The starting design is a 76-residue minibinder against a phage integrase family protein from Labedaea rhizosphaerae.

Target: MWRCRALIAKHPCHGKSVKAPKAAQKRIVPWPEEQVWAVQKALPERFRVLVDLAAGLGLRQGECLGLAVEDVDFPHNVVHVRRQVKTVRHKHVFALPKYDKTRDVPLSEPVKLALAEHIHRFPPKAITLPWDVPDGQPRTVELLVTSVRRLEVAANELQPELLEEGSQGV

Starting binder: NDDDYEWVGKVLSWRRDDPDAPPRPFVYEVRQPDTGEPAFDTEDDLVAAARPLIERILREHPNVVGVEFYFKRRRR

Backbone model:
């Protein structure tokens, strides 16, 4: 388990001191850590952060795939769950999360580090999908996991294995 | 057994280039100064190596607005 010691740098031009942030809240992990790690390693590197989002923040599959860099509030340690990616008539679309409800989720330090590492290695890209239906209004966000083909593959690989294998009592 | 464990660390810095945008993250692995190895026998050795790395980051990047140091113990 990672530990964090926050160190705050002052910028000379600003003259303000910034207090060290406190450690993020401990998160509930539904699977044993070794099983989460095994599932994560089975994925290509650019998709591994999806396991941290699902297991670490409790995001649903479509919400993980629909997460944009603008949704991660690193200074305030919050993730804004504003959309999902789903398939309608064989096309990917953006939509509101299940039950048409957005929410804010605390960003734990382990997931914060994983997201920062992912963004560093795999910079977000602007992705445009229609809203709600294949003929819907185009919506563009900077997705953390980028590729139309990769989104389809990652959703299929993530959907049954990530959540259902954990529940089978391994 | 403590001899079966090693310490690893990463430094996360936040740089603000645009005052109207959120700062961007940059990740550094803490490495031994003489060998380049990214693992340490003790927490104190790791912390000692992290200090000059953080000082260099702050010196080289005046737009840094925050630094976080993450560390853990793992089995060798």
């Amino acid at each position: 388990m990672w530990r964090c010691r926050a160190l705050i740098a002052k910028h000379p031009c600003h003259g303000k001191s910034v207090k060290a942030p406190k450690a993020a809240q401990k998160r509930i992990v539904p699977w044993p850590e070794e099983q989460v790690w095994a599932v994560q390693k089975a994925l290509p590197e650019r998709f591994r952060v999806l396991v941290d989002l699902a297991a670490g923040l409790g995001l649903r599959q479509g919400e993980c795939l629909g997460l944009a860099v603008e949704d991660v509030d690193f200074p305030h340690n919050v993730v804004h769950v504003r959309r999902q990616v789903k398939t309608v008539r064989h096309k990917h679309v953006f939509a509101l999360p299940k039950y048409d409800k957005t929410r804010d989720v605390p960003l734990s330090e382990p997931v914060k580090l994983a997201l920062a590492e992912h963004i560093h290695r795999f910079p977000p890209k602007a992705i445009t999908l229609p809203w709600d239906v294949p003929d819907g209004q185009p919506r563009t966000v900077e997705l953390l996991v980028t590729s139309v083909r990769r989104l389809e593959v990652a959703a299929n690989e993530l959907q049954p294995e990530l959540l259902e294998e954990g529940s089978q009592g391994v | 057994n403590d001899d079966d464990y090693e310490w690893v660390g990463k430094v996360l810095s936040w740089r603000r280039d645009d005052p109207d945008a959120p700062p961007r993250p940059f990740v550094y692995e803490v490495r031994q100064p003489d060998t380049g190895e990214p693992a340490f026998d003790t927490e104190d050795d790791l912390v000692a190596a992290a200090r000059p790395l953080i000082e260099r980051i702050l010196r080289e990047h005046p737009n840094v607005v925050g630094v976080e140091f993450y560390f853990k113990r793992r089995r060798r």

The binder's third strand pairs with a target strand, making backbone hydrogen bonds to Arg3, Arg5 and Leu7. Its first two strands lie against the target helix carrying Lys112, Ala116 and Glu117. All structures and binding effects here are computed, not measured. Each mutant is an edited binder, compared with the reference, the best design so far.

## Mutant 1: Tyr70→Trp

Tyr70, on the third strand, touches target Trp2, Cys4, Glu109 and Leu113. With tryptophan, predicted binding is about the same. The larger ring keeps these neighbours and reaches target Lys112, but binder Val8 loses target Trp2, possibly offsetting the gain.

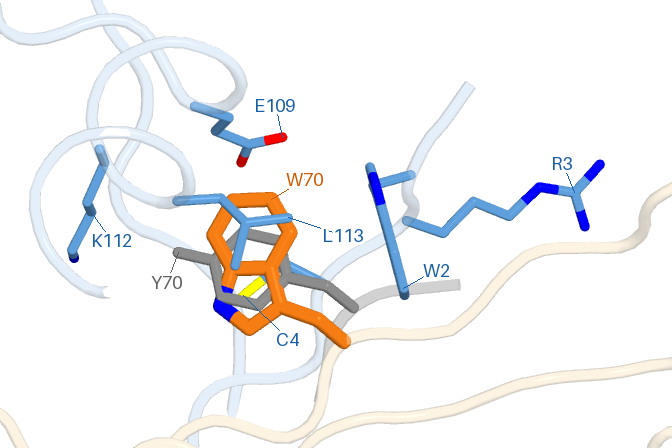
Tyr70→Trp, with the old side chain gray, the new one orange, and target residues including Trp2 and Leu113 blue. Dashes in these pictures mark polar contacts in a single prediction; a bond that most other predictions lack is treated as absent in the text.

## Mutant 2: Lys10→Gly

Lys10, on the first strand, lies against target Trp2 and forms a salt bridge with target Glu117. Glycine is predicted to impair binding. No reliable pose emerges, plausibly because both the charge and the long aliphatic stem are gone.

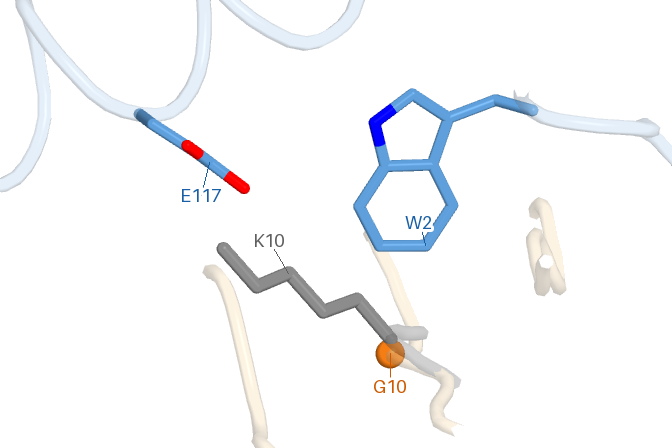
Lys10→Gly on the reference pose, beside target Trp2 and Glu117.

## Mutant 3: Lys72→Tyr

Lys72 rests against target Trp2 from the third strand. The edit is predicted to impair binding, and the binder's placement becomes uncertain. A rigid ring may fit here less readily than flexible lysine.

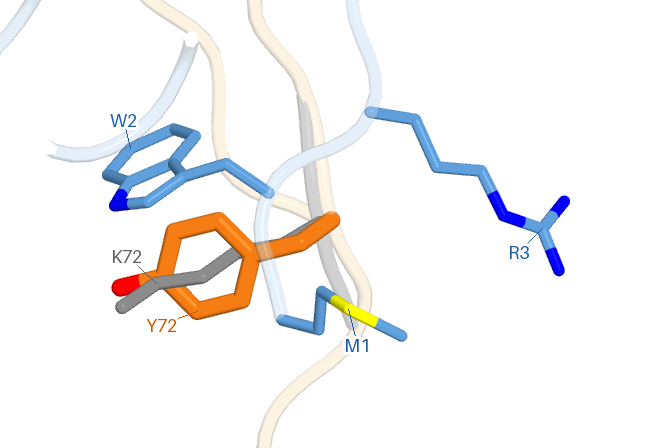
Lys72→Tyr on the reference pose, near target Met1, Trp2 and Arg3.

## Mutant 4: Lys10→Asn + Phe71→Thr

Lys10 contacts target Trp2 and Glu117, while Phe71 meets target Arg3 through both backbone and side chain. Together the edits are predicted to impair binding. The complex cannot be modelled with confidence. Losing the salt bridge is a plausible cause, though threonine may contribute.

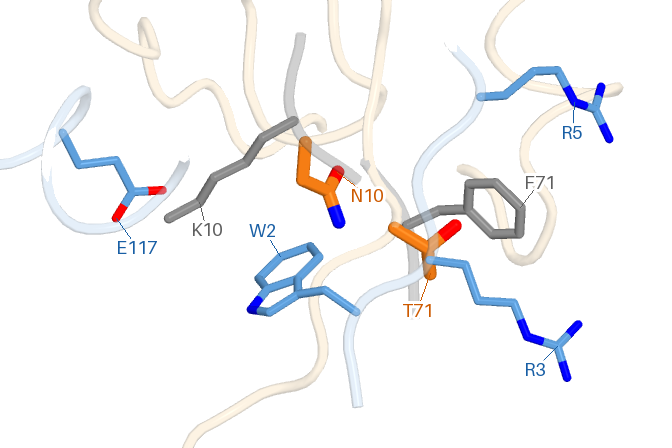
Lys10→Asn + Phe71→Thr on the reference pose, with target Trp2, Arg3 and Glu117.

## Mutant 5: Lys10→His + Val64→Leu

Lys10, the partner of target Glu117, changes alongside Val64, a loop residue grazing target His11. This pair is predicted to impair binding, leaving no trustworthy pose. Histidine, shorter and mostly neutral, probably substitutes poorly for lysine, but its effect is not isolated.

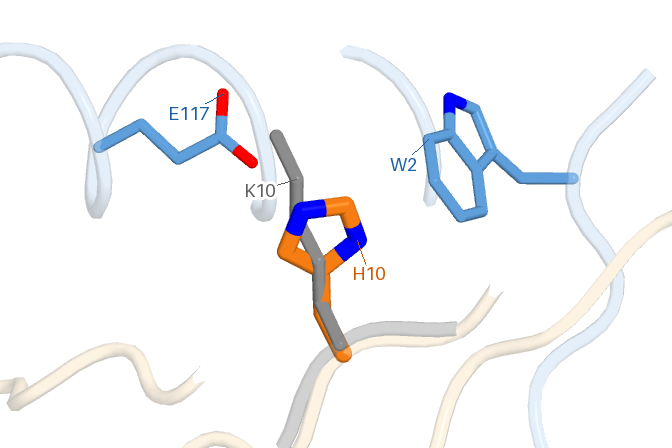
Lys10→His on the reference pose, facing target Trp2 and Glu117.

## Mutant 6: Tyr70→Met

Methionine replaces the ring lying among target Trp2, Cys4, Glu109 and Leu113. Predicted binding hardly changes. The pose shifts, and Met70 keeps these partners except Cys4, suggesting that aromaticity is optional here.

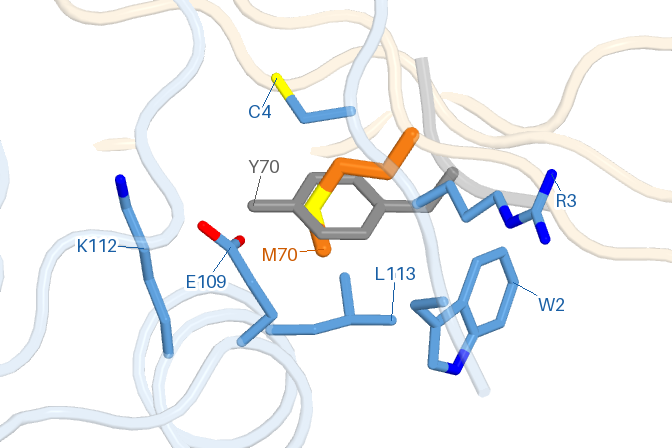
Tyr70→Met among target Trp2, Cys4, Glu109 and Leu113.

## Mutant 7: Pro23→Leu + Tyr70→Phe

Pro23 sits in a loop without lasting target contact; Tyr70 occupies the patch by target Trp2 and Leu113. The combination is predicted to improve binding and becomes the reference.

In a shifted pose, Leu23 reaches target Pro75, while Phe70 retains only target Glu109. Binder Pro25 gains target Phe74, and binder Arg24 forms a salt bridge with target Glu142. Added hydrophobic contact around the loop may help, but neither edit can be credited alone.

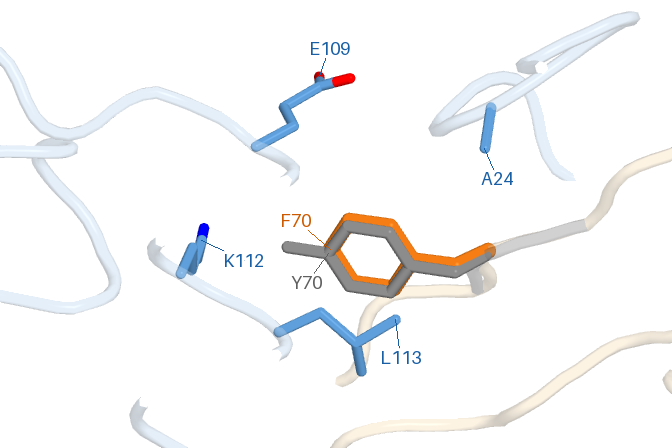
Tyr70→Phe near target Glu109, Lys112 and Leu113, with the old binder laid onto the new pose.

## Mutant 8: Gly9→Ala + Ala49→Arg

Neither Gly9, on the first strand, nor Ala49, in the helix, steadily touches the target. The edits leave predicted binding essentially unchanged. Ala9 brushes target Trp2, and Arg49 finds no partner. As the pose shifts, binder Asp44 pairs with target Arg5, but the Arg24 salt bridge disappears, so gains and losses may cancel.

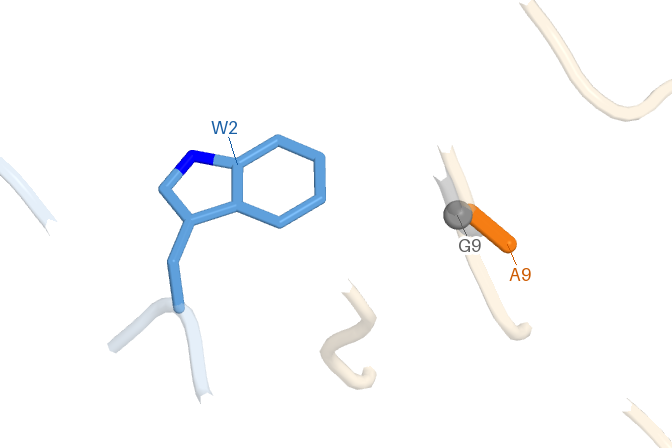
Gly9→Ala beside target Trp2, with the old binder laid onto the new pose.

## Mutant 9: Phe71→Ile

In the current reference, Phe71 has no persistent target contact. Isoleucine makes no clear difference to predicted binding. It restores the backbone hydrogen bond to target Arg3 and touches Arg3 and Arg5. These contacts do not explain the flat result.

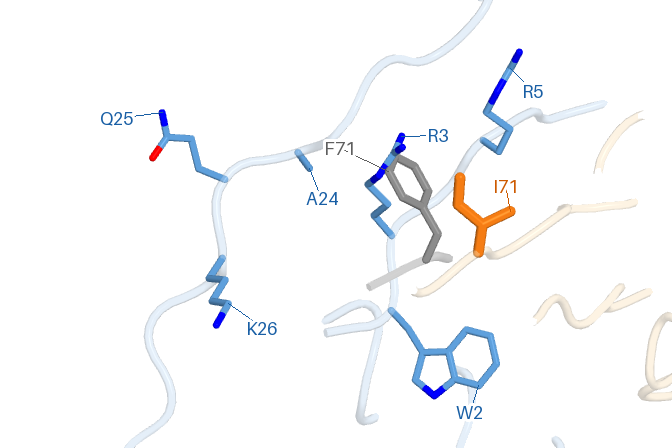
Phe71→Ile next to target Arg3 and Arg5.

## Mutant 10: Leu12→Ala

Leu12 projects from the first strand onto target Ala116. Alanine is predicted to improve binding greatly, and this mutant becomes the reference.

Ala12 itself has no steady contact. Instead, binder Trp14 reaches target Ala116, while binder Phe26 touches target His120 and binder Val27 hydrogen-bonds to it through the backbone. Leucine's bulk probably kept the sheet from settling against the target helix.

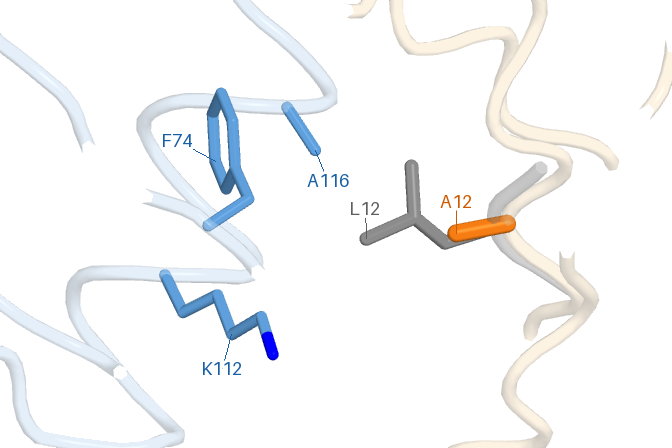
Leu12→Ala with target Phe74, Lys112 and Ala116.

## Mutant 11: Glu68→Met

Glu68, on the third strand, touches target Cys4 and Cys13 and forms a salt bridge with target Lys112. The swap is predicted to impair binding. Met68 contacts target Cys4, Ala6 and Lys112, and binder Trp14 loses target Ala116. Hydrophobic contact apparently cannot replace the charge pair.

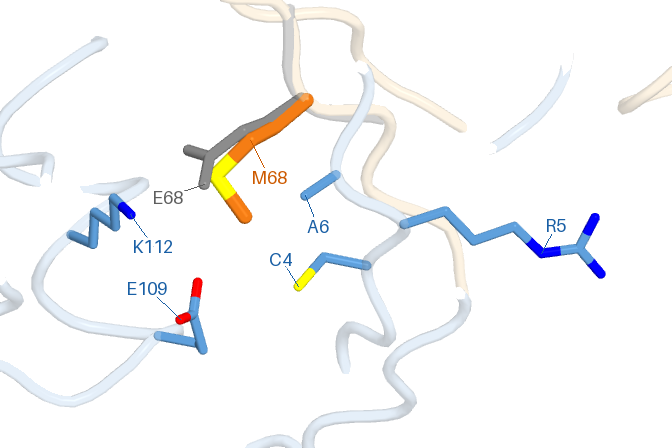
Glu68→Met near target Cys4, Ala6 and Lys112, with the old binder laid onto the new pose.

## Mutant 12: Trp14→Tyr

Trp14, on the first strand, spans target His11, Phe74, Lys112 and Ala116. Tyrosine is predicted to improve binding and is carried into the reference. Tyr14 keeps only target Phe74. The smaller ring may fit more comfortably, though the contacts alone do not explain the gain.

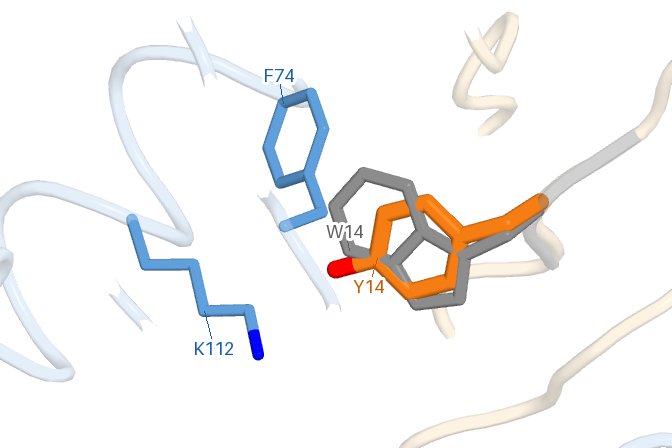
Trp14→Tyr by target Phe74 and Lys112, with the old binder laid onto the new pose.

## Mutant 13: Gly66→Val

Gly66, on the third strand, only skims target Ala9. Predicted binding stays level with valine. The new side chain rests against Ala9, a contact perhaps too peripheral to matter.

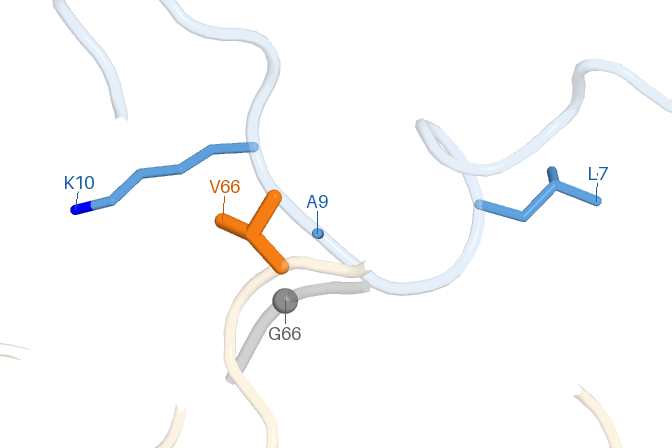
Gly66→Val with target Leu7, Ala9 and Lys10.

## Mutant 14: Phe69→Val + Phe71→Ala

Phe69 and Phe71 make backbone hydrogen bonds to target Arg5 and Arg3 respectively, and Phe71's ring also touches Arg3. Shrinking both has little effect on predicted binding. Both hydrogen bonds survive, suggesting that the backbone does the work here.

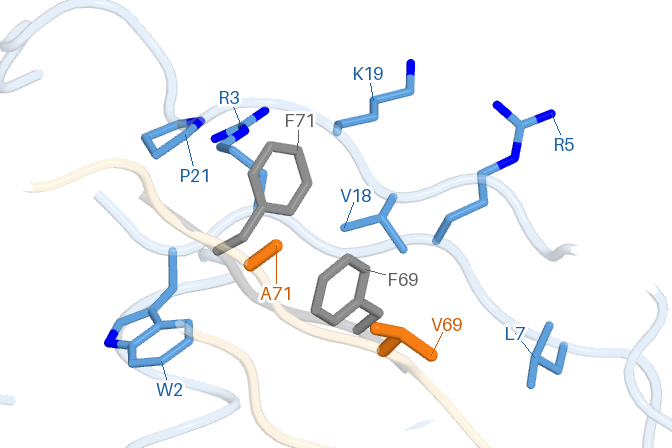
Phe69→Val + Phe71→Ala opposite target Arg3, Arg5 and Leu7.

## Mutant 15: Phe69→Leu

Phe69 engages target Arg5 through its backbone. Leucine is predicted to bind about as well. It keeps that bond and adds contact with target Leu7, again suggesting a tolerant position.

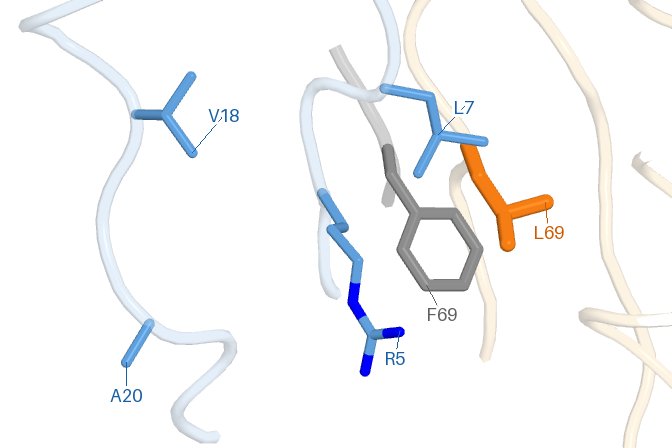
Phe69→Leu beside target Arg5 and Leu7.

## What the target wants

The best design is mutant 12, carrying Leu12→Ala + Trp14→Tyr + Pro23→Leu + Tyr70→Phe. It has a confidently modelled interface and is predicted to bind far better than the start.

Final binder: NDDDYEWVGKVASYRRDDPDAPLRPFVYEVRQPDTGEPAFDTEDDLVAAARPLIERILREHPNVVGVEFFFKRRRR

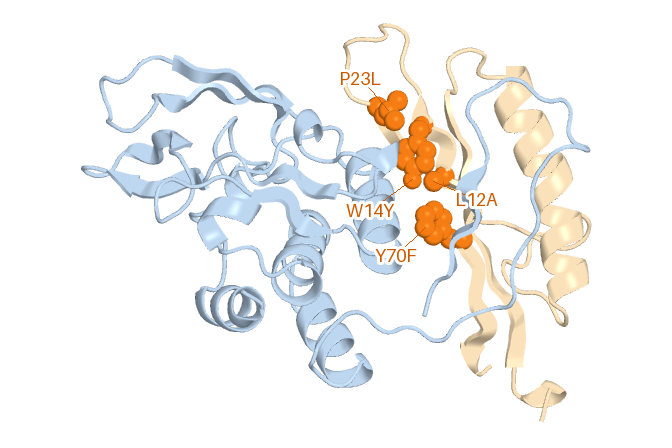
The final complex, target pale blue and binder pale orange, with side chains changed from the start as orange spheres.

The predictions favor strand pairing from binder positions 67, 69 and 71 to target Leu7, Arg5 and Arg3. The side chains at 69 and 71 can vary, and position 70 accepts several large hydrophobic residues. Charge appears more specific: binder Lys10 suits target Glu117, and binder Glu68 suits target Lys112.

Against the target helix, the predictions favor a small residue at binder position 12, which seems to let binder Phe26 and Val27 reach target His120. Tyrosine is preferred to tryptophan at 14, facing target Phe74. Leucine at 23 adds contact with target Pro75, although it was tested only alongside Phe70.

They disfavor leucine's bulk at 12, tyrosine in place of Lys72, and removing the charge at 10 or 68. Extra contacts alone do not guarantee better predicted binding.